Side-chain swaps in a minibinder against a Devosia VOC family protein

The target was a VOC family protein from Devosia, possibly a single domain of it.

Target sequence: MKLNHANLAVVDVGATIAFFERFLGFTVLANRNDAFAVLDDGHGFVFNLMVPAKGEVVAYSRNFHLGFFVADEAAVRDKHAELTDAGVETGDVQFHKRGPTGSVGFYCMTPGGFLIEVAANL

Starting binder sequence: SDSPEDVSDEAAKKIFASMGSHTPEEAKDMLRYLLEKQGKYISPEAKARVEALVNDPNSTLRQLLEMLLDLLMKNPSEVMWGIQRYN

A model of the two together, with the target as the first chain:
């Protein structure tokens, strides 16, 4: 069994598309006027973004996030620099005593109103 | 490109597959379900376009997807709710 798709109502569909496309390597399979869009991560994951229902407030729980594992600490730091150089507000790169080797990563708020994590095992 | 909002044949296959539809007939069955159950969220003009597409034996997955995306554009939440209940 594999997680192969997700569907999110987000704060700003157009900005979220641009963020995922520019920084996370997603491609746009379809976009209807930034009201409903379908993205592909290039690895078989389908990611739908849509506007919320009228009157619905998009609010994720404090700890909700999507995680991206990258190869190593250098890749984490390179992505962090790319985001900060583009003016995106990011959390600090932090080390954690997780797993047998520890990990390094950071969190970033997306225009969709949810966090992403970019991390690597050490 | 074939239109300003082009979806490739490959993209149409991927998108419908994520919804459990792999053939034009399966995609037509989803659109028929939306007409029946979500019809109050679909304009009379859009209903006529869906009916023309589902009754055309030559409709392609790309054409059926473009119609579905037009429905989703107008009312994403209610149309997506219908897709979820169909599956």
């Amino acid at each position: 069994m594999k997680l192969n798709h997700a569907n999110l109502a987000v704060v700003d569909v157009g900005a979220t598309i641009a963020f995922f496309e520019r920084f996370l390597g997603f491609t746009v399979l379809a976009n209807r006027n930034d009201a409903f869009a379908v993205l592909d991560d290039g690895h078989g994951f389908v990611f739908n973004l849509m506007v919320p229902a009228k009157g619905e407030v998009v609010a994720y729980s404090r700890n909700f996030h999507l995680g991206f594992f990258v190869a190593d600490e250098a890749a984490v730091r390179d992505k962090h620099a790319e985001l900060t150089d583009a003016g995106v507000e990011t959390g600090d790169v932090q080390f954690h005593k997780r797993g047998p080797t520890g990990s390094v990563g950071f969190y970033c708020m997306t225009p969709g109103g949810f966090l992403i994590e970019v991390a690597a095992n050490l | 490109s074939d239109s300003p909002e082009d979806v490739s044949d490959e993209a149409a296959k991927k998108i419908f597959a994520s919804m459990g539809s792999h053939t034009p007939e399966e995609a037509k069955d989803m659109l028929r379900y939306l007409l029946e159950k979500q019809g109050k969220y679909i304009s009379p003009e859009a209903k006529a376009r869906v009916e023309a597409l589902v009754n055309d034996p030559n409709s392609t997955l790309r054409q059926l997807l473009e119609m579905l995306l037009d429905l989703l554009m107008k009312n994403p939440s209610e149309v997506m709710w219908g897709i979820q209940r169909y599956n």

All structures and outcomes described here are computational predictions, and none was checked by experiment.

1. The first variant carried L69->Q in helix 4 of the binder, where the leucine packed against target A30, R32 and F36. It was predicted to bind much worse than the parent sequence, here the starting binder. No reliable pose emerged, probably because a polar amide suited this largely nonpolar patch of target strands poorly.

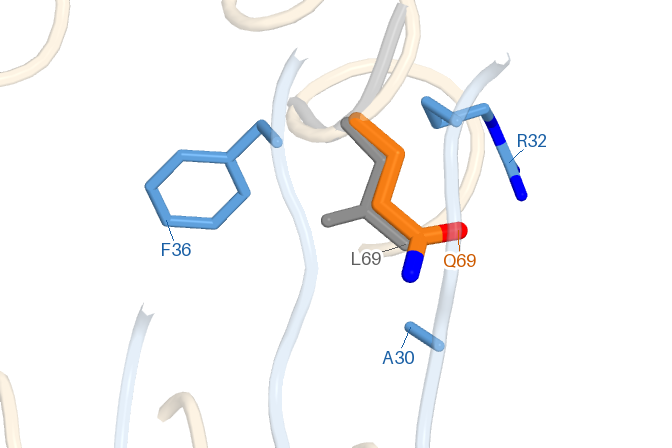
L69->Q near target A30, R32 and F36, overlaid on the parent's pose, with the old side chain gray, the new one orange and target residues blue. Here and below, any dashes link polar atoms that lie close in one sampled model; the discussion ignores those that don't recur across predictions.

2. The swap M73->E replaced a helix 4 methionine that lay against target R32 and N33. Predicted binding was improved, and this variant became the parent sequence. The glutamate kept that packing and added a hydrogen bond to N33. The bond, perhaps helped by a negative charge near R32, was the likely source of the gain.

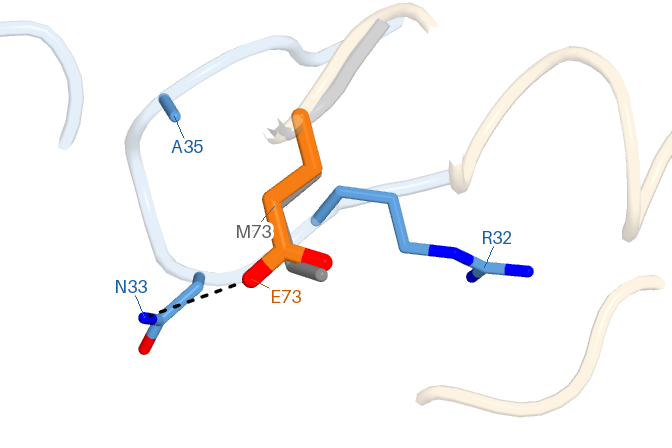
M73->E with target R32, N33 and A35.

3. This variant combined E66->F, L72->R, E73->Q and P76->V. In the parent sequence, E66 formed a salt bridge with target R32, L72 touched F36, E73 hydrogen-bonded to N33, and P76 rested on F36, M50 and V51. Computed binding went down sharply, and the binder could not be placed with confidence. Losing acids near R32 and putting a charge beside F36 were both plausible causes.

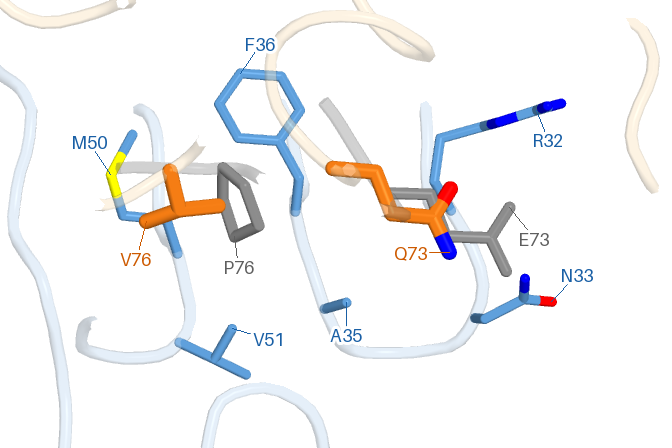
P76->V and E73->Q with target R32, N33, A35, F36, M50 and V51.

4. The swaps S18->V, L69->D, L72->W and M80->L were made together. S18 had touched target V46, L69 and L72 shared F36, and M80 lay against N7, F36 and M50. The result was a large predicted loss, without a dependable pose. Much of the packing around F36 changed at once, and a carboxylate at 69 probably fitted badly, though its effect was not isolated.

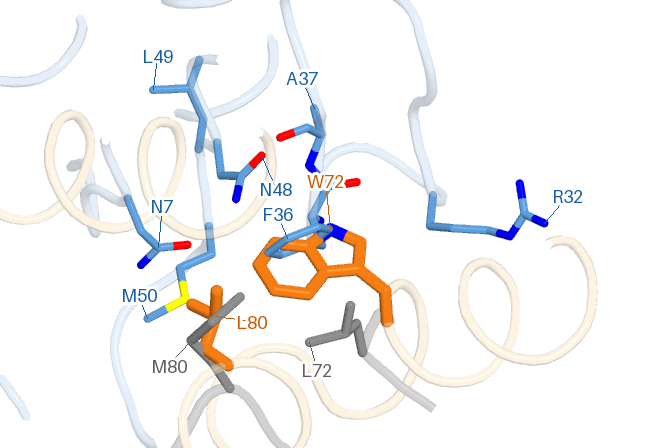
M80->L and L72->W, overlaid on the parent's pose, near target N7, F36, N48 and M50.

5. In helix 5, S77->E replaced a serine that touched A53 in a target loop. Predicted binding was essentially unchanged, and the parent sequence was kept. The glutamate reached M50 as well as A53 but came close to target E56, so repulsion between like charges may have offset the added packing.

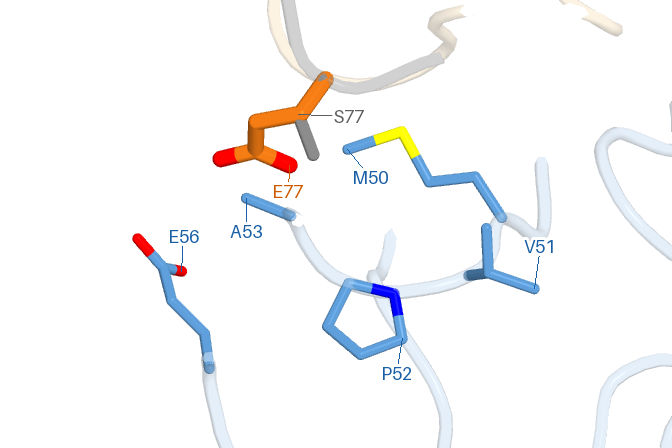
S77->E with target M50, A53 and E56.

6. L69->S put a small polar residue in place of the leucine contacting target A30, R32 and F36. The swap was predicted to diminish binding greatly, and no settled pose was found. Serine presumably left most of the nonpolar patch uncovered.

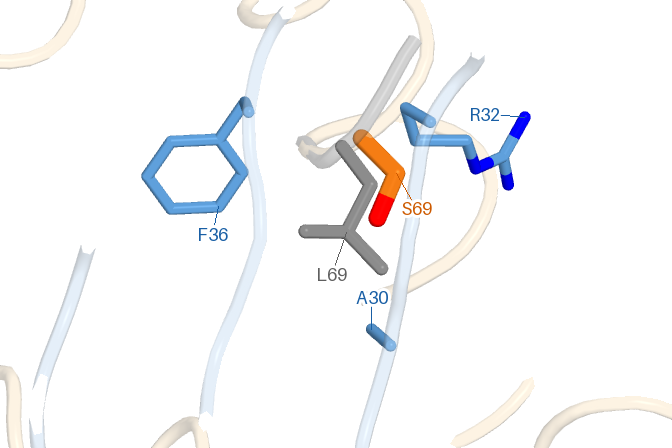
L69->S with target A30, R32 and F36.

7. L69->V placed a shorter hydrophobic side chain at the same site on target A30, R32 and F36. This variant was predicted to bind far worse, and its placement was uncertain. Together with the glutamine and serine results, this suggested that the site needed leucine's reach and shape as well as its nonpolar character. Valine's lower preference for helices may also have mattered.

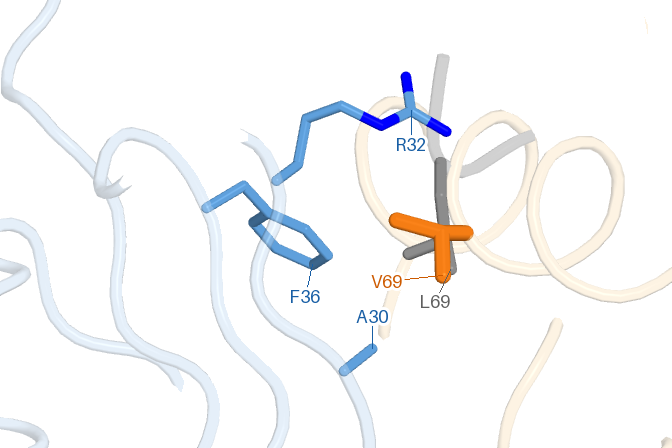
L69->V with target A30, R32 and F36.

8. In helix 1, A11->L enlarged an alanine that sat against target L29. Predicted binding was strongly reduced. Despite its size, the leucine only grazed L29, which suggested that a small side chain was needed for the helix to lie close to this strand.

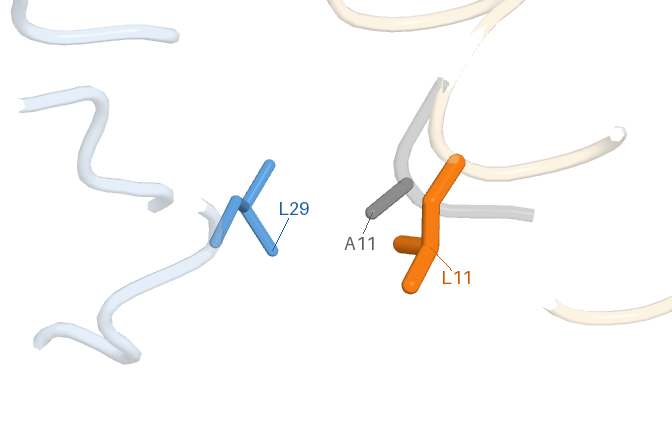
A11->L with target L29.

9. This variant carried E66->R, L69->W, E73->F and S77->E. The original residues at 66, 69 and 73 all contacted target R32, with L69 also on A30 and F36 and E73 on N33, while S77 touched A53. Computed binding fell steeply, leaving no trustworthy pose. S77->E had been neutral alone, so the helix 4 swaps were the likelier cause, as they set a positive charge and bulky rings around R32.

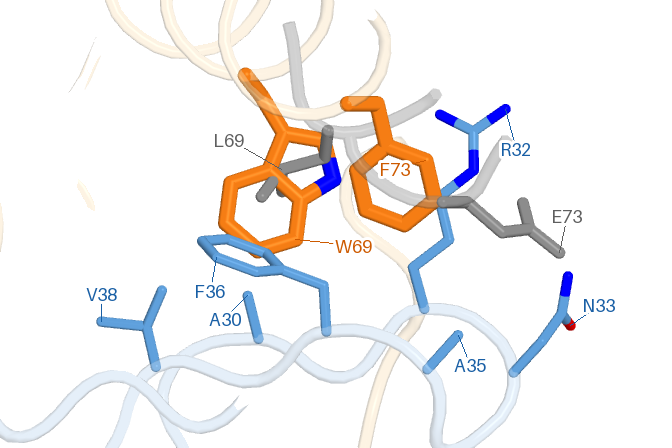
L69->W and E73->F with target A30, R32, N33 and F36.

10. Here E66->R, L69->F, E73->M and M80->R were combined. They replaced the glutamates beside target R32 and N33, the leucine on A30, R32 and F36, and the methionine on N7, F36 and M50. A large predicted loss followed, and the binding arrangement was unresolved. Returning to methionine at 73 probably gave up the earlier gain, while the new arginines may have repelled R32 and disrupted nonpolar packing.

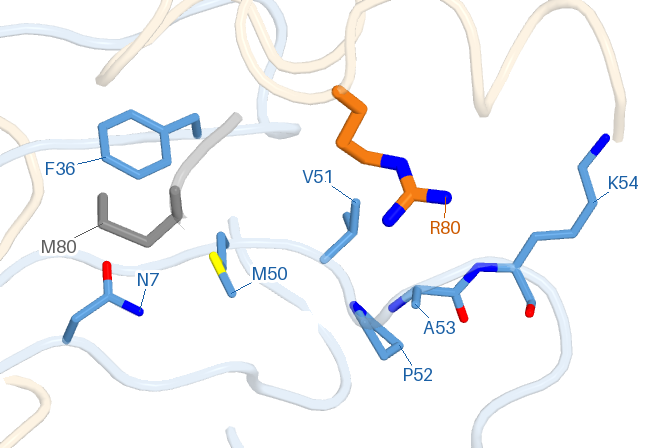
M80->R, overlaid on the parent's pose, near target N7, F36 and M50.

11. The swaps A11->P, I15->L, S18->L and M80->W altered helices 1 and 5. A11 had contacted target L29, I15 both L29 and V38, S18 V46, and M80 the group of N7, F36 and M50. The variant was predicted to bind much worse and had no convincing pose. Proline may have distorted helix 1, and the larger residues at 18 and 80 may have crowded the interface, but these effects could not be separated.

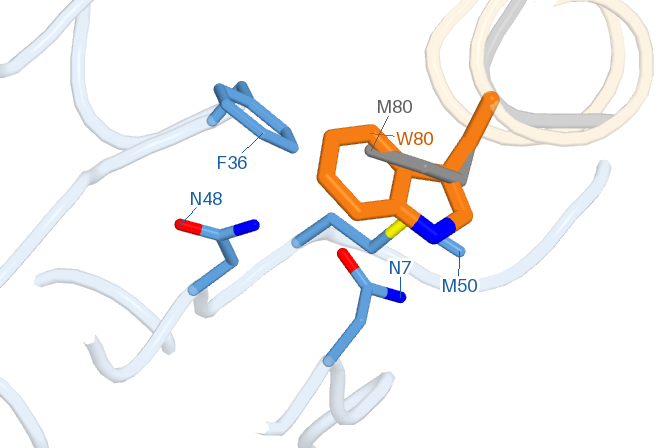
M80->W, overlaid on the parent's pose, near target N7, F36, N48 and M50.

12. S77->F introduced an aromatic ring in place of the serine next to target A53. Computed binding dropped substantially. The phenylalanine packed against M50 and A53, just as the tolerated glutamate had, so the contacts did not explain the difference. A rigid ring may have been harder to accommodate beside the loop than a flexible polar chain.

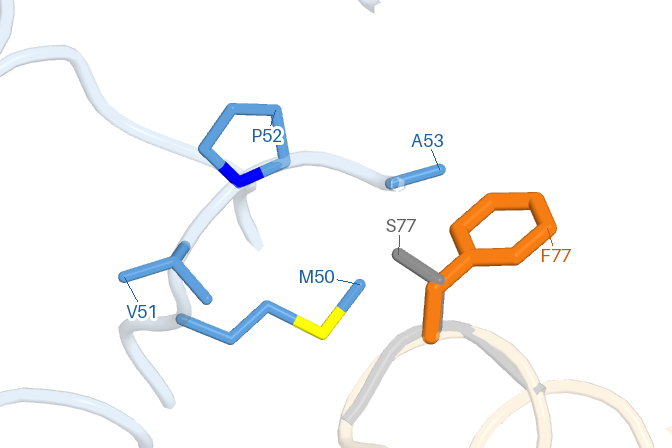
S77->F with target M50, V51, P52 and A53.

13. E5->W changed a residue in the binder's N-terminal loop that had no persistent contact with the target. Predicted binding stayed about level, and the swap was not carried forward. The tryptophan made no lasting contact either, consistent with a position outside the interface.

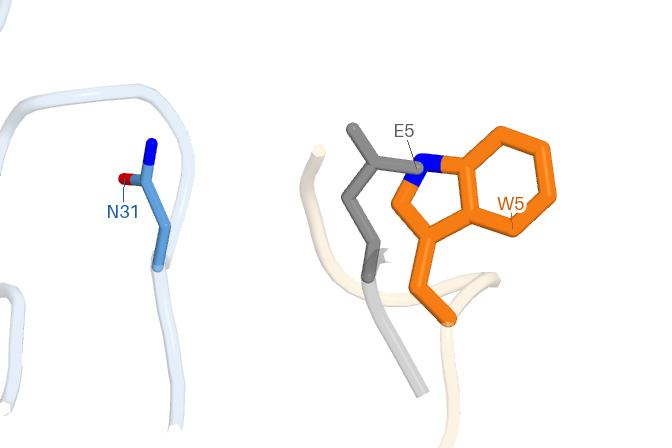
E5->W with target N31.

14. This variant combined S18->F, L69->W, D70->V and E73->F. S18 had touched target V46, L69 had packed on A30, R32 and F36, D70 had formed a salt bridge with R32, and E73 had bonded to N33. Predicted binding was greatly reduced. The binder adopted a different pose, with W69 on target H5, V70 on V46, F73 on F36, and F18 lacking a stable partner. The new hydrophobic contacts apparently could not make up for the original fit and its polar pairings.

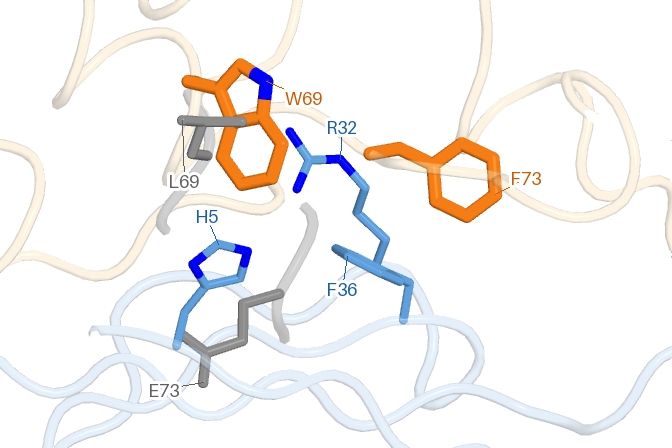
E73->F and L69->W near target H5, R32 and F36, with the parent overlaid on the variant's pose.

15. The swaps V7->K, K14->N, L72->M and E73->L were made together. V7 had brushed target L29 and A30, K14 had packed on L29 and formed a salt bridge with D40, L72 had touched F36, and E73 had bonded to N33. The set was predicted to diminish binding severely, and no pose could be assigned with confidence. Losing polar pairings on both helix 1 and helix 4 was a plausible explanation.

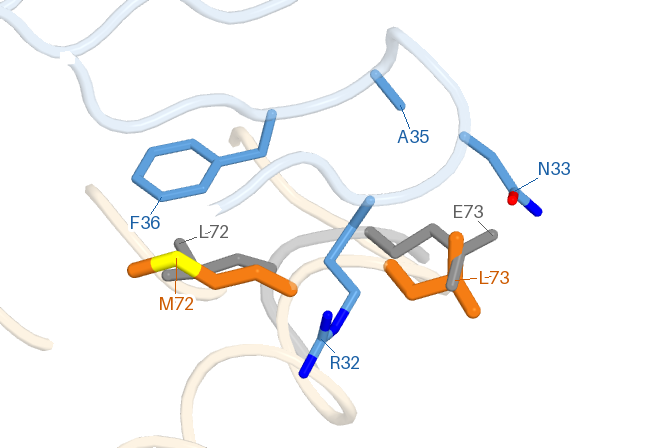
E73->L and L72->M with target R32, N33, A35 and F36.

16. This variant carried E51->R in helix 3, Q63->D in helix 4, and V79->I and W81->E in helix 5. None of the original residues was in sustained contact with the target. Computed binding went up, and the variant became the parent sequence. The new residues also stayed clear of the target, and binder M80 lost its packing on target M50, so the contacts did not account for the gain. An indirect effect on the binder's fold or surface charge was possible, but no single swap could be credited.

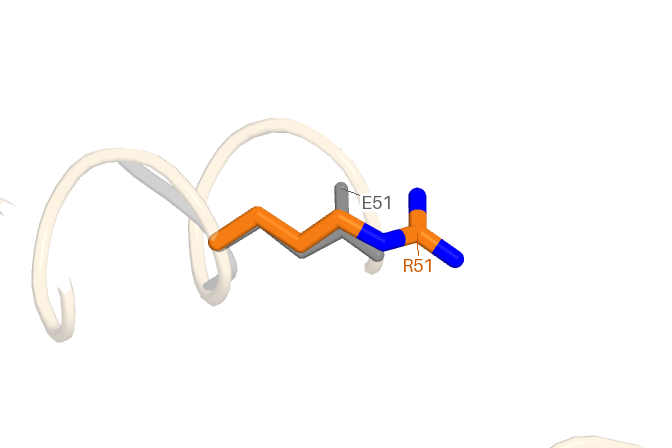
E51->R, with no target residue close enough to be drawn.

17. The swaps K14->S, I15->V, L69->R and L72->F were combined. K14 had paired with target D40 and touched L29, I15 had packed on L29 and V38, L69 on A30, R32 and F36, and L72 on F36. The outcome was a large predicted loss, with no well-defined pose. The shorter helix 1 residues probably gave up packing and the salt bridge, while arginine at 69 would have brought a like charge next to R32.

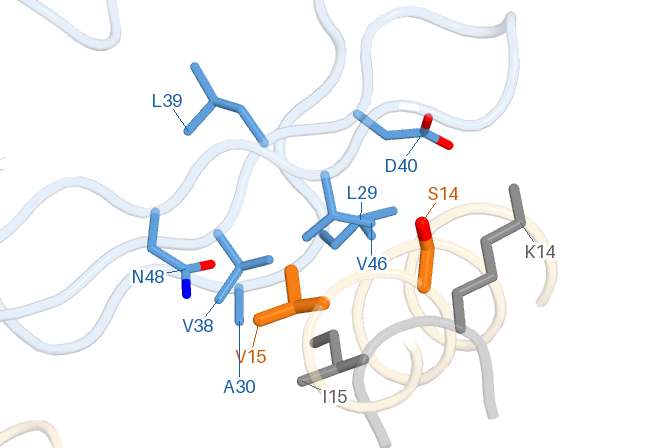
I15->V and K14->S, overlaid on the parent's pose, near target L29, V38 and D40.

The best design was variant 16, which carried M73->E together with E51->R, Q63->D, V79->I and W81->E. It was predicted to bind better than the starting binder, and its interface was modelled with confidence.

Final binder sequence: SDSPEDVSDEAAKKIFASMGSHTPEEAKDMLRYLLEKQGKYISPEAKARVRALVNDPNSTLRDLLEMLLDLLEKNPSEIMEGIQRYN

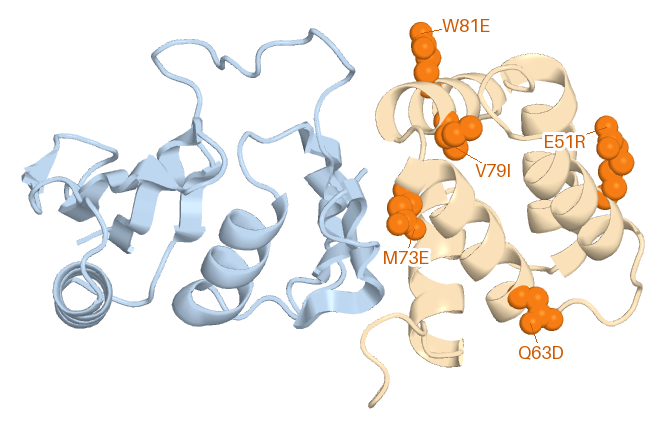
The final complex, with the target pale blue, the binder pale orange and side chains that differ from the start as orange spheres.

Overall, the predictions favored a binder that covered the target's nonpolar strand residues with closely fitting side chains and paired with the polar residues around them. On helix 4, L69 packed against target A30, R32 and F36, and every variant that replaced it lost heavily in predicted binding. Binder L72 and M80 also covered F36, while P76 rested on M50 and V51. Target R32 and N33 favored acidic partners, with E66 and D70 forming salt bridges to R32 and E73 hydrogen-bonding to N33.

On helix 1, the favored arrangement had a small A11 against target L29, a hydrophobic I15 on L29 and V38, a positive K14 opposite D40, and S18 beside V46. On helix 5, S77 hydrogen-bonded to the backbone of target A53 in the final model, and glutamate had been tolerated in its place.

The predictions argued most directly against polar or shorter residues at binder position 69, a larger residue at 11, and an aromatic ring at 77. They also disfavored removing the charges that faced target R32 and D40, although that evidence, like the evidence for positions 15, 18, 72, 76 and 80, came only from combined swaps.